# Mutational analysis of a minibinder against a viral histone-like protein

Target, a viral histone-like protein from a Planctomycetota bacterium (possibly a single domain): MRLVSPEGKKGLRPMASKLKVTPAAKIRTKGSIYKDIATISELTRKQVVTVFDTLTEMMKSDLSKKGCGTFNLLGLAKMRTVIKPATKTRKGKNPFTGEEITIKAKPASRKVRIRAMKGLNEAV

Starting minibinder, 68 residues: MTFKEMLELLKKSDSSSPTAIATATNFAVTAILALISGKLSPEEREDAKELAKAAAKQLTKNKKKSDS

The two are predicted to dock like this:
Amino acid sequence: MRLVSPEGKKGLRPMASKLKVTPAAKIRTKGSIYKDIATISELTRKQVVTVFDTLTEMMKSDLSKKGCGTFNLLGLAKMRTVIKPATKTRKGKNPFTGEEITIKAKPASRKVRIRAMKGLNEAV
Amino acid sequence: MTFKEMLELLKKSDSSSPTAIATATNFAVTAILALISGKLSPEEREDAKELAKAAAKQLTKNKKKSDS
Repeated sequence: MRLVSPEGKKGLRPMASKLKVTPAAKIRTKGSIYKDIATISELTRKQVVTVFDTLTEMMKSDLSKKGCGTFNLLGLAKMRTVIKPATKTRKGKNPFTGEEITIKAKPASRKVRIRAMKGLNEAV
Repeated sequence: MTFKEMLELLKKSDSSSPTAIATATNFAVTAILALISGKLSPEEREDAKELAKAAAKQLTKNKKKSDS
């Protein structure tokens, strides 16, 4: 490696690299995400956490039984609650013995599906 | 809508209502995303920082109030 940074004629400038998001080599942790956002935005980590916790609460509320079942995350991802239908008690066979068995009913359940929107798809 | 206009709307809102909380959250995330983009002019960057700080402060205040 040569004697100085790529910016050798000016030397290293504090803060310059921290004002820009660069691609990560591995999956970012939650803590590093908050730290980097706080640095770039000049907010405290606590302020960043509060904003994203409130956003999370809004998503959960809107996707719950009491909400509309849909959430648009700022044009990046669309989330939708979907219903997995109940199944009824039914007869089956023990695959080992061949004996008739009762397969228990399962109640309906709720799941969240997420799809990428234009805001993310344009980045790839 | 400019970041200055968003800040003025935020200041006029009833800070405790569900609508005000949603507005503050939306504005904070919008400002943060803009700051991260690296595409803001120097003036826009300062306005976005002011908006993000004001919105985050309001949400901290509302969270403390709801806990009590």

The target site combined nonpolar side chains, including Val21, Leu43, Val51, Leu55, Met58 and Leu74, with polar ones such as Ser41, Glu42 and Gln47. The binder met it with helices 2 and 3. All structures and binding changes came from a predictive model's assessment of each interface, and none was measured. Each mutant was compared with the parent, the best design up to that point.

## p.Ala28Val

The p.Ala28Val mutant ranked lower. Valine packed on target Val51 as alanine had, but neighbouring contacts rearranged: among other shifts, binder Ile32 moved from target Leu43 to Ile37, and binder Arg45 lost its hydrogen bond to the target backbone. The branched side chain may have crowded a close fit.

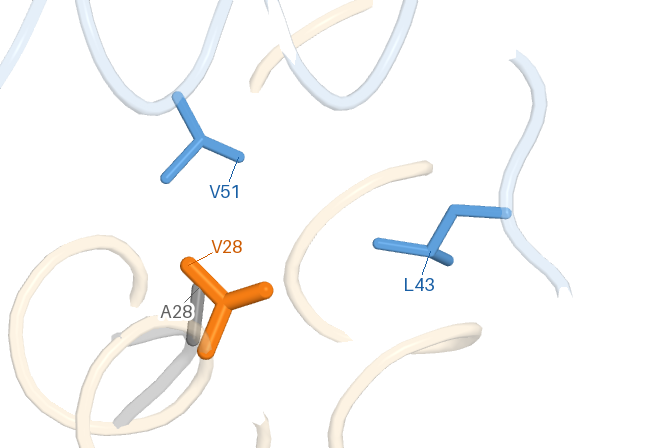
Binder p.Ala28Val beside target Leu43 and Val51, with the old side chain gray, the new one orange and target residues blue. The close-ups each come from a single predicted structure, whose polar contacts are dashed; the text follows the consensus of the predictions, so the two can differ.

## p.Lys63Leu

Introducing p.Lys63Leu left the ranking essentially unchanged. Lysine had formed a salt bridge with target Asp53, whereas leucine only grazed Thr50, suggesting that this bridge contributed little. The parent was retained.

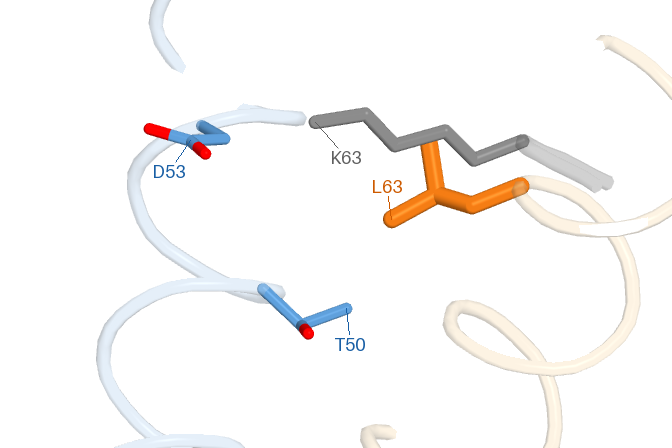
Binder p.Lys63Leu with target Thr50 and Asp53.

## p.Ile32Leu, p.Arg45Gln and p.Ala52Ser

Together, p.Ile32Leu, p.Arg45Gln and p.Ala52Ser gave a predicted loss. Binder residue 32 exchanged target Leu43 for Ile37 and Phe52, Gln45 lacked arginine's hydrogen bond to the target Ile40 backbone, and Ser52 only brushed Leu43, where alanine had packed. Poorer coverage of Leu43 was a plausible cause, although the mutations could not be separated.

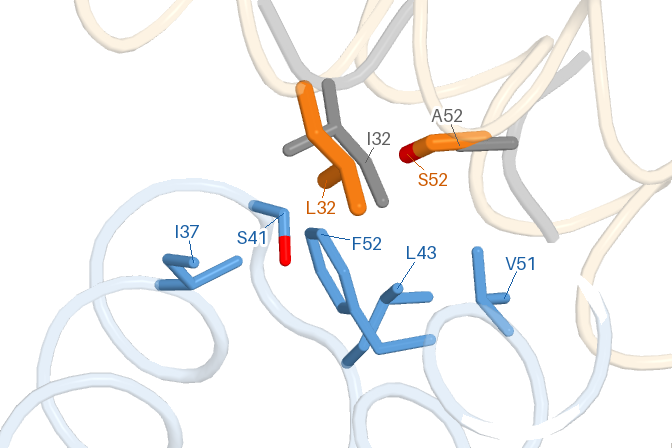
Binder p.Ile32Leu and p.Ala52Ser with target Ile37, Ser41, Leu43, Val51 and Phe52.

## p.Phe27Ala, p.Ile32Thr and p.Arg45Lys

The mutant carrying p.Phe27Ala, p.Ile32Thr and p.Arg45Lys was far less likely to bind, by the model, which could not place it reliably. In the parent, Phe27 had no consistent target contact, while Ile32 packed on target Leu43 and Arg45 bonded to the target backbone. Any of the mutations might have been responsible.

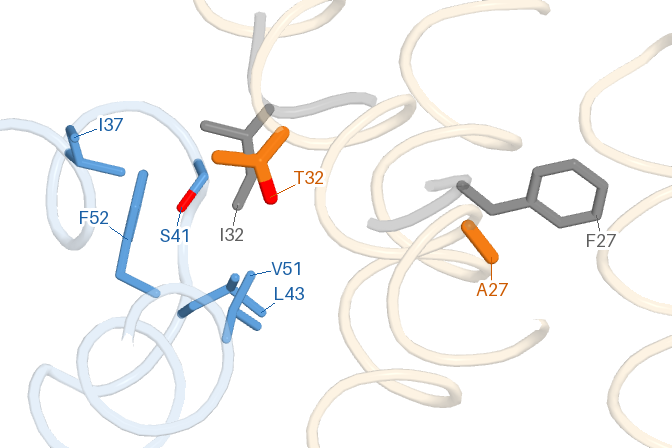
Binder p.Ile32Thr and p.Phe27Ala with target Ile37, Ser41, Leu43, Val51 and Phe52.

## p.Lys49Ala, p.Lys53Tyr and p.Leu59Met

Combining p.Lys49Ala, p.Lys53Tyr and p.Leu59Met produced a large predicted loss, with no dependable binding mode. Alanine could not keep Lys49's salt bridge to target Glu42, and the other mutations altered side chains that had packed on target Leu43 (from Lys53) and on Val51 and Thr54 (from Leu59). Their separate effects were unresolved.

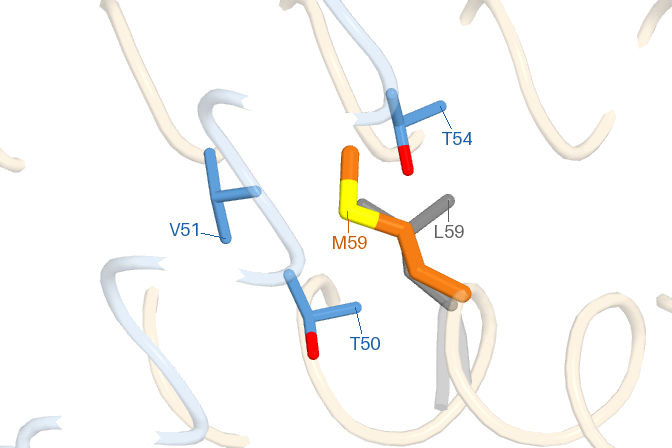
Binder p.Leu59Met, laid onto the parent's pose, with target Thr50, Val51 and Thr54.

## p.Ile32Thr

On its own, p.Ile32Thr ranked far lower and left the binder's placement uncertain. It was therefore sufficient to account for the earlier triple mutant that contained it. Threonine is branched like isoleucine but smaller and polar, so the packing against target Leu43 probably needed a larger nonpolar group.

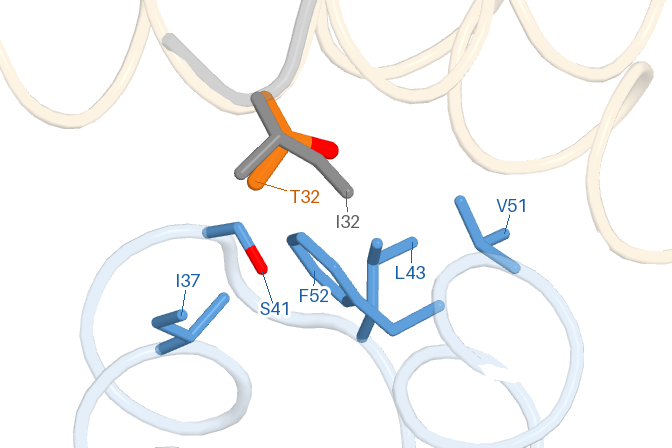
Binder p.Ile32Thr with target Ile37, Ser41, Leu43, Val51 and Phe52.

## p.Leu35Phe

The p.Leu35Phe mutant was expected to be a much weaker binder. Leucine had rested against target Ser41, and with phenylalanine no credible complex emerged. The rigid ring may not have fitted that space.

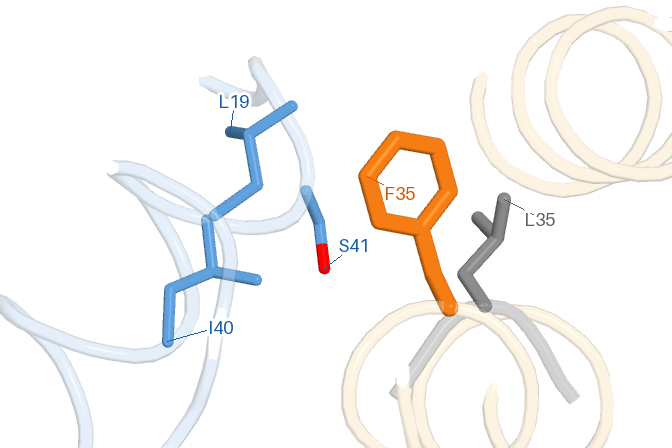
Binder p.Leu35Phe with target Leu19, Ile40 and Ser41.

## p.Thr23Ile, p.Glu50Lys and p.Lys57Glu

With p.Thr23Ile, p.Glu50Lys and p.Lys57Glu, the design ranked higher and became the parent. Binder positions 23 and 50 made no persistent target contact before or after. Binder Glu57 came into marginal contact with target Gln47, and binder Ile32 added packing on Ile37. These small changes did not clearly explain the gain or single out a mutation.

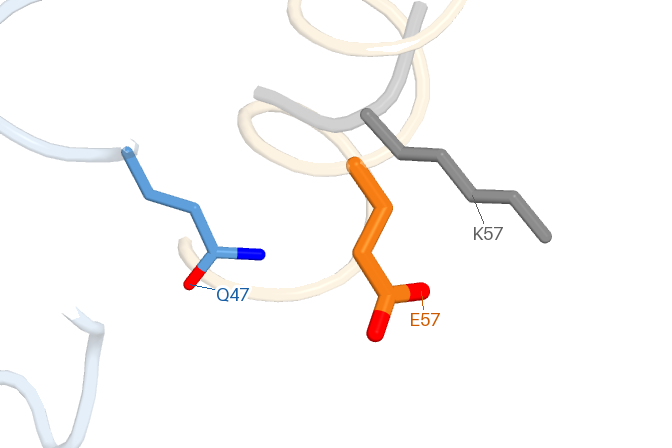
Binder p.Lys57Glu with target Gln47.

## p.Ala22Leu

A predicted loss followed p.Ala22Leu. Leucine packed on target Met58, which alanine had scarcely reached, so the result ran against the added nonpolar contact and remained unexplained.

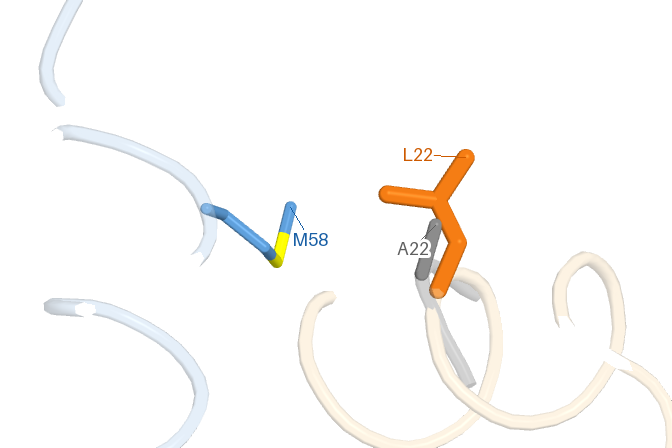
Binder p.Ala22Leu with target Met58.

## p.Val29Ile

The model judged p.Val29Ile less likely to bind. Isoleucine kept valine's contact with target Leu74 and also reached Val51 and Leu55. The extra methylene may have overfilled the patch, although the contacts did not show this.

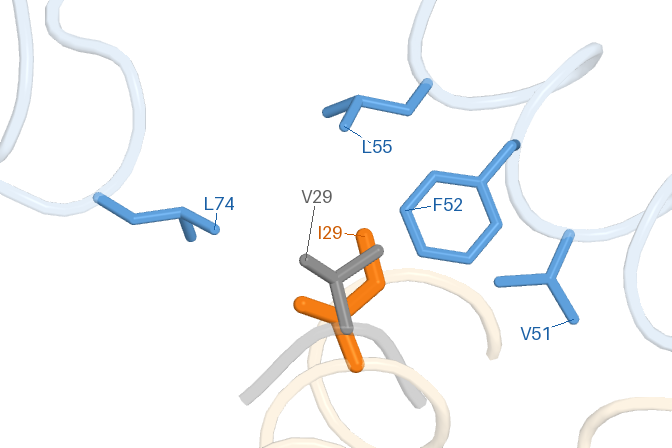
Binder p.Val29Ile with target Val51, Phe52, Leu55 and Leu74.

## p.Leu59Lys

The p.Leu59Lys mutation brought a large predicted loss, and no trustworthy pose remained. Leucine had packed on target Val51 and Thr54. Lysine would put a charge against this largely nonpolar surface, probably at a high cost in desolvation.

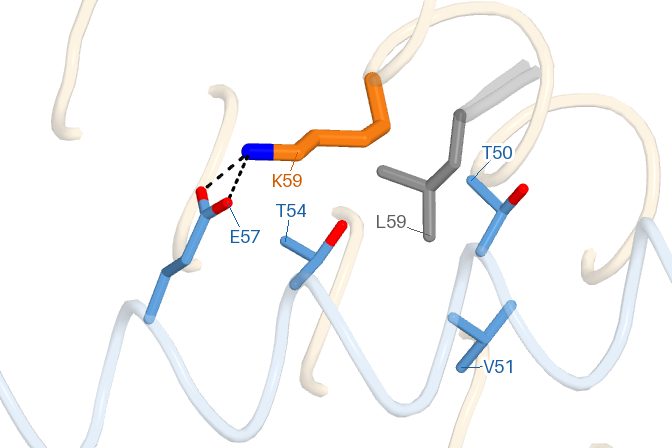
Binder p.Leu59Lys with target Thr50, Val51, Thr54 and Glu57.

## p.Lys49Asn

The p.Lys49Asn mutant was expected to be a stronger binder and replaced the parent. Lysine had packed on target Glu42 and formed a salt bridge with it, whereas asparagine hydrogen-bonded to the backbone of Ser41 and Glu42. Binder Arg45 took over the salt bridge, and binder Ile32 traded target Ile37 for Val51. The short amide apparently suited the loop backbone without sacrificing the charge pairing.

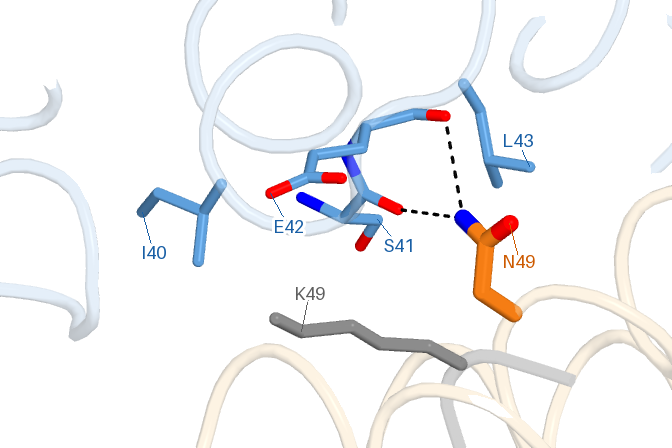
Binder p.Lys49Asn with target Ile40, Ser41, Glu42 and Leu43.

## p.Thr60Ile

A predicted gain came from p.Thr60Ile, which was carried forward. Threonine had only skimmed target Thr50, but isoleucine packed on Lys46, Gln47 and Thr50, probably using the nonpolar portions of these polar side chains. Binder Glu57 gained a hydrogen bond to target Gln47, and binder Lys63 a salt bridge to target Glu57. Binder Lys64, however, now lay near the like charge of target Lys46.

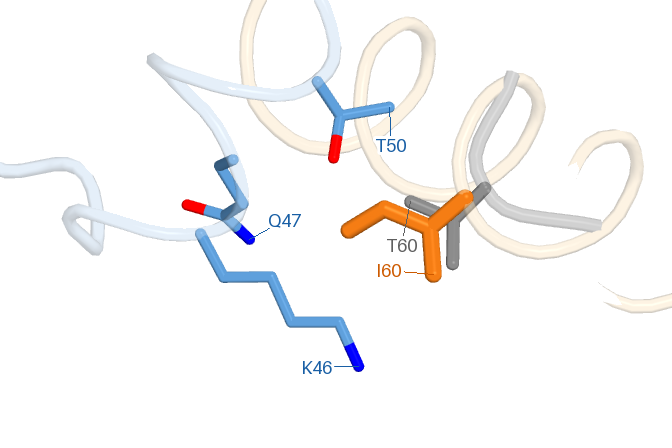
Binder p.Thr60Ile with target Lys46, Gln47 and Thr50.

## p.Ala52Met

The p.Ala52Met mutant ranked far lower. Methionine kept alanine's contact with target Leu43 and added Ser41, but binder Ile32 left Leu43 for Ile37, binder Ile36 lost its packing on target Ile40, and binder Arg45 lost its salt bridge. The long side chain seemed to displace its neighbours, and new helix 2 contacts with target Leu55 and Leu74 did not compensate.

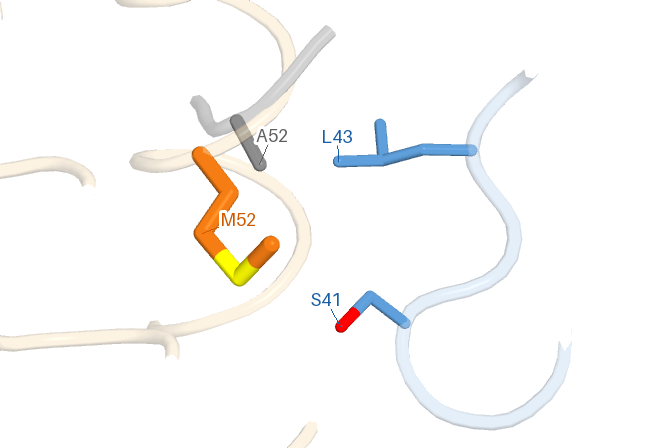
Binder p.Ala52Met with target Ser41 and Leu43.

## p.Ile36Tyr, p.Leu40Glu and p.Ala56Tyr

By the model, the combination of p.Ile36Tyr, p.Leu40Glu and p.Ala56Tyr was much less likely to bind. Binder Tyr36 still packed on target Val21 and Ile40, binder loop residue 40 remained without a stable contact, and Tyr56 added target Thr50 to Gln47. However, the binder lost its salt bridge to target Glu42, its hydrogen bond to Gln47 and its packing on Lys46. Aromatic bulk may have disturbed the fit, but no mutation was tested alone.

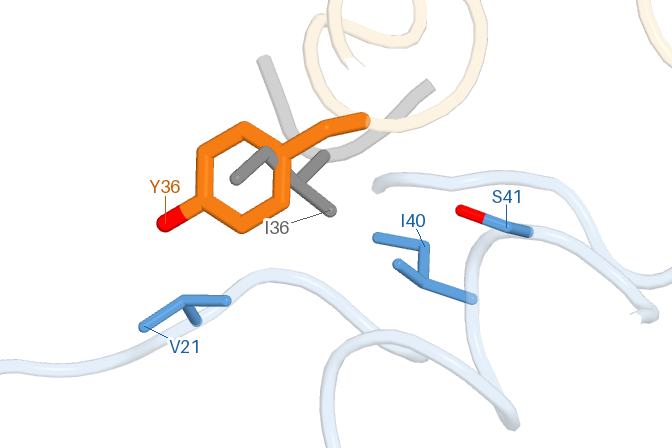
Binder p.Ile36Tyr with target Val21, Ile40 and Ser41.

## p.Lys64Tyr

The p.Lys64Tyr mutant ranked about level with the parent and was not kept. Tyrosine replaced the like-charge approach to target Lys46 with packing, and binder Ile36 gained a main-chain hydrogen bond to target Val21. Binder Lys63 lost its salt bridge to target Glu57, so the changes may have offset one another.

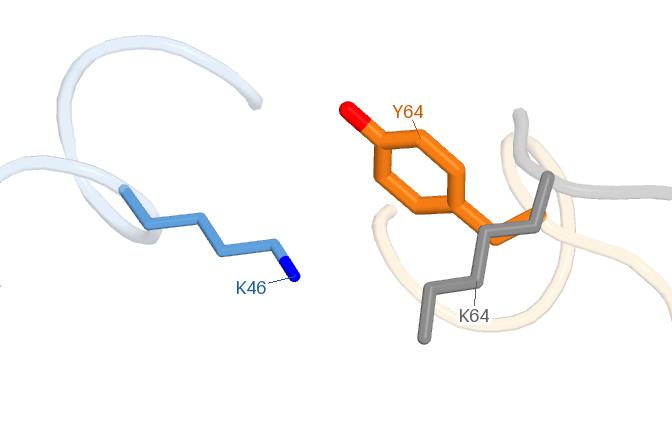
Binder p.Lys64Tyr with target Lys46.

## The best design and the target's preferences

The best design carried p.Thr23Ile, p.Lys49Asn, p.Glu50Lys, p.Lys57Glu and p.Thr60Ile. It ranked far higher than the starting design, and its interface was predicted with confidence.

Final sequence: MTFKEMLELLKKSDSSSPTAIAIATNFAVTAILALISGKLSPEEREDANKLAKAAAEQLIKNKKKSDS

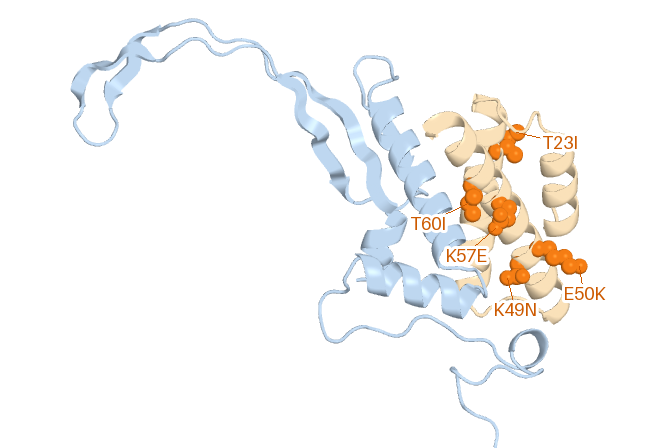
The final complex, with the target pale blue, the binder pale orange and side chains that differ from the start as orange spheres.

The predictions favored a closely fitted aliphatic core: binder Ile32 on target Leu43 and Val51, Leu59 on Val51 and Thr54, Leu35 on Ser41, and Ile60 on Lys46, Gln47 and Thr50. Binder Thr25, never varied, covered target Thr54, Leu55 and Met58. Beside this core, they favored Asn49 bonding to the backbone of target Ser41 and Glu42, with binder Arg45 supplying the salt bridge to Glu42. The lysines at binder positions 63 and 64 could each be replaced with little predicted effect.

The model disfavored a small polar residue at binder position 32, a positive charge at 59 and an aromatic ring at 35. It also preferred small side chains at Ala22, Ala28, Val29 and Ala52, where each enlargement ranked lower even when it added contact with the target.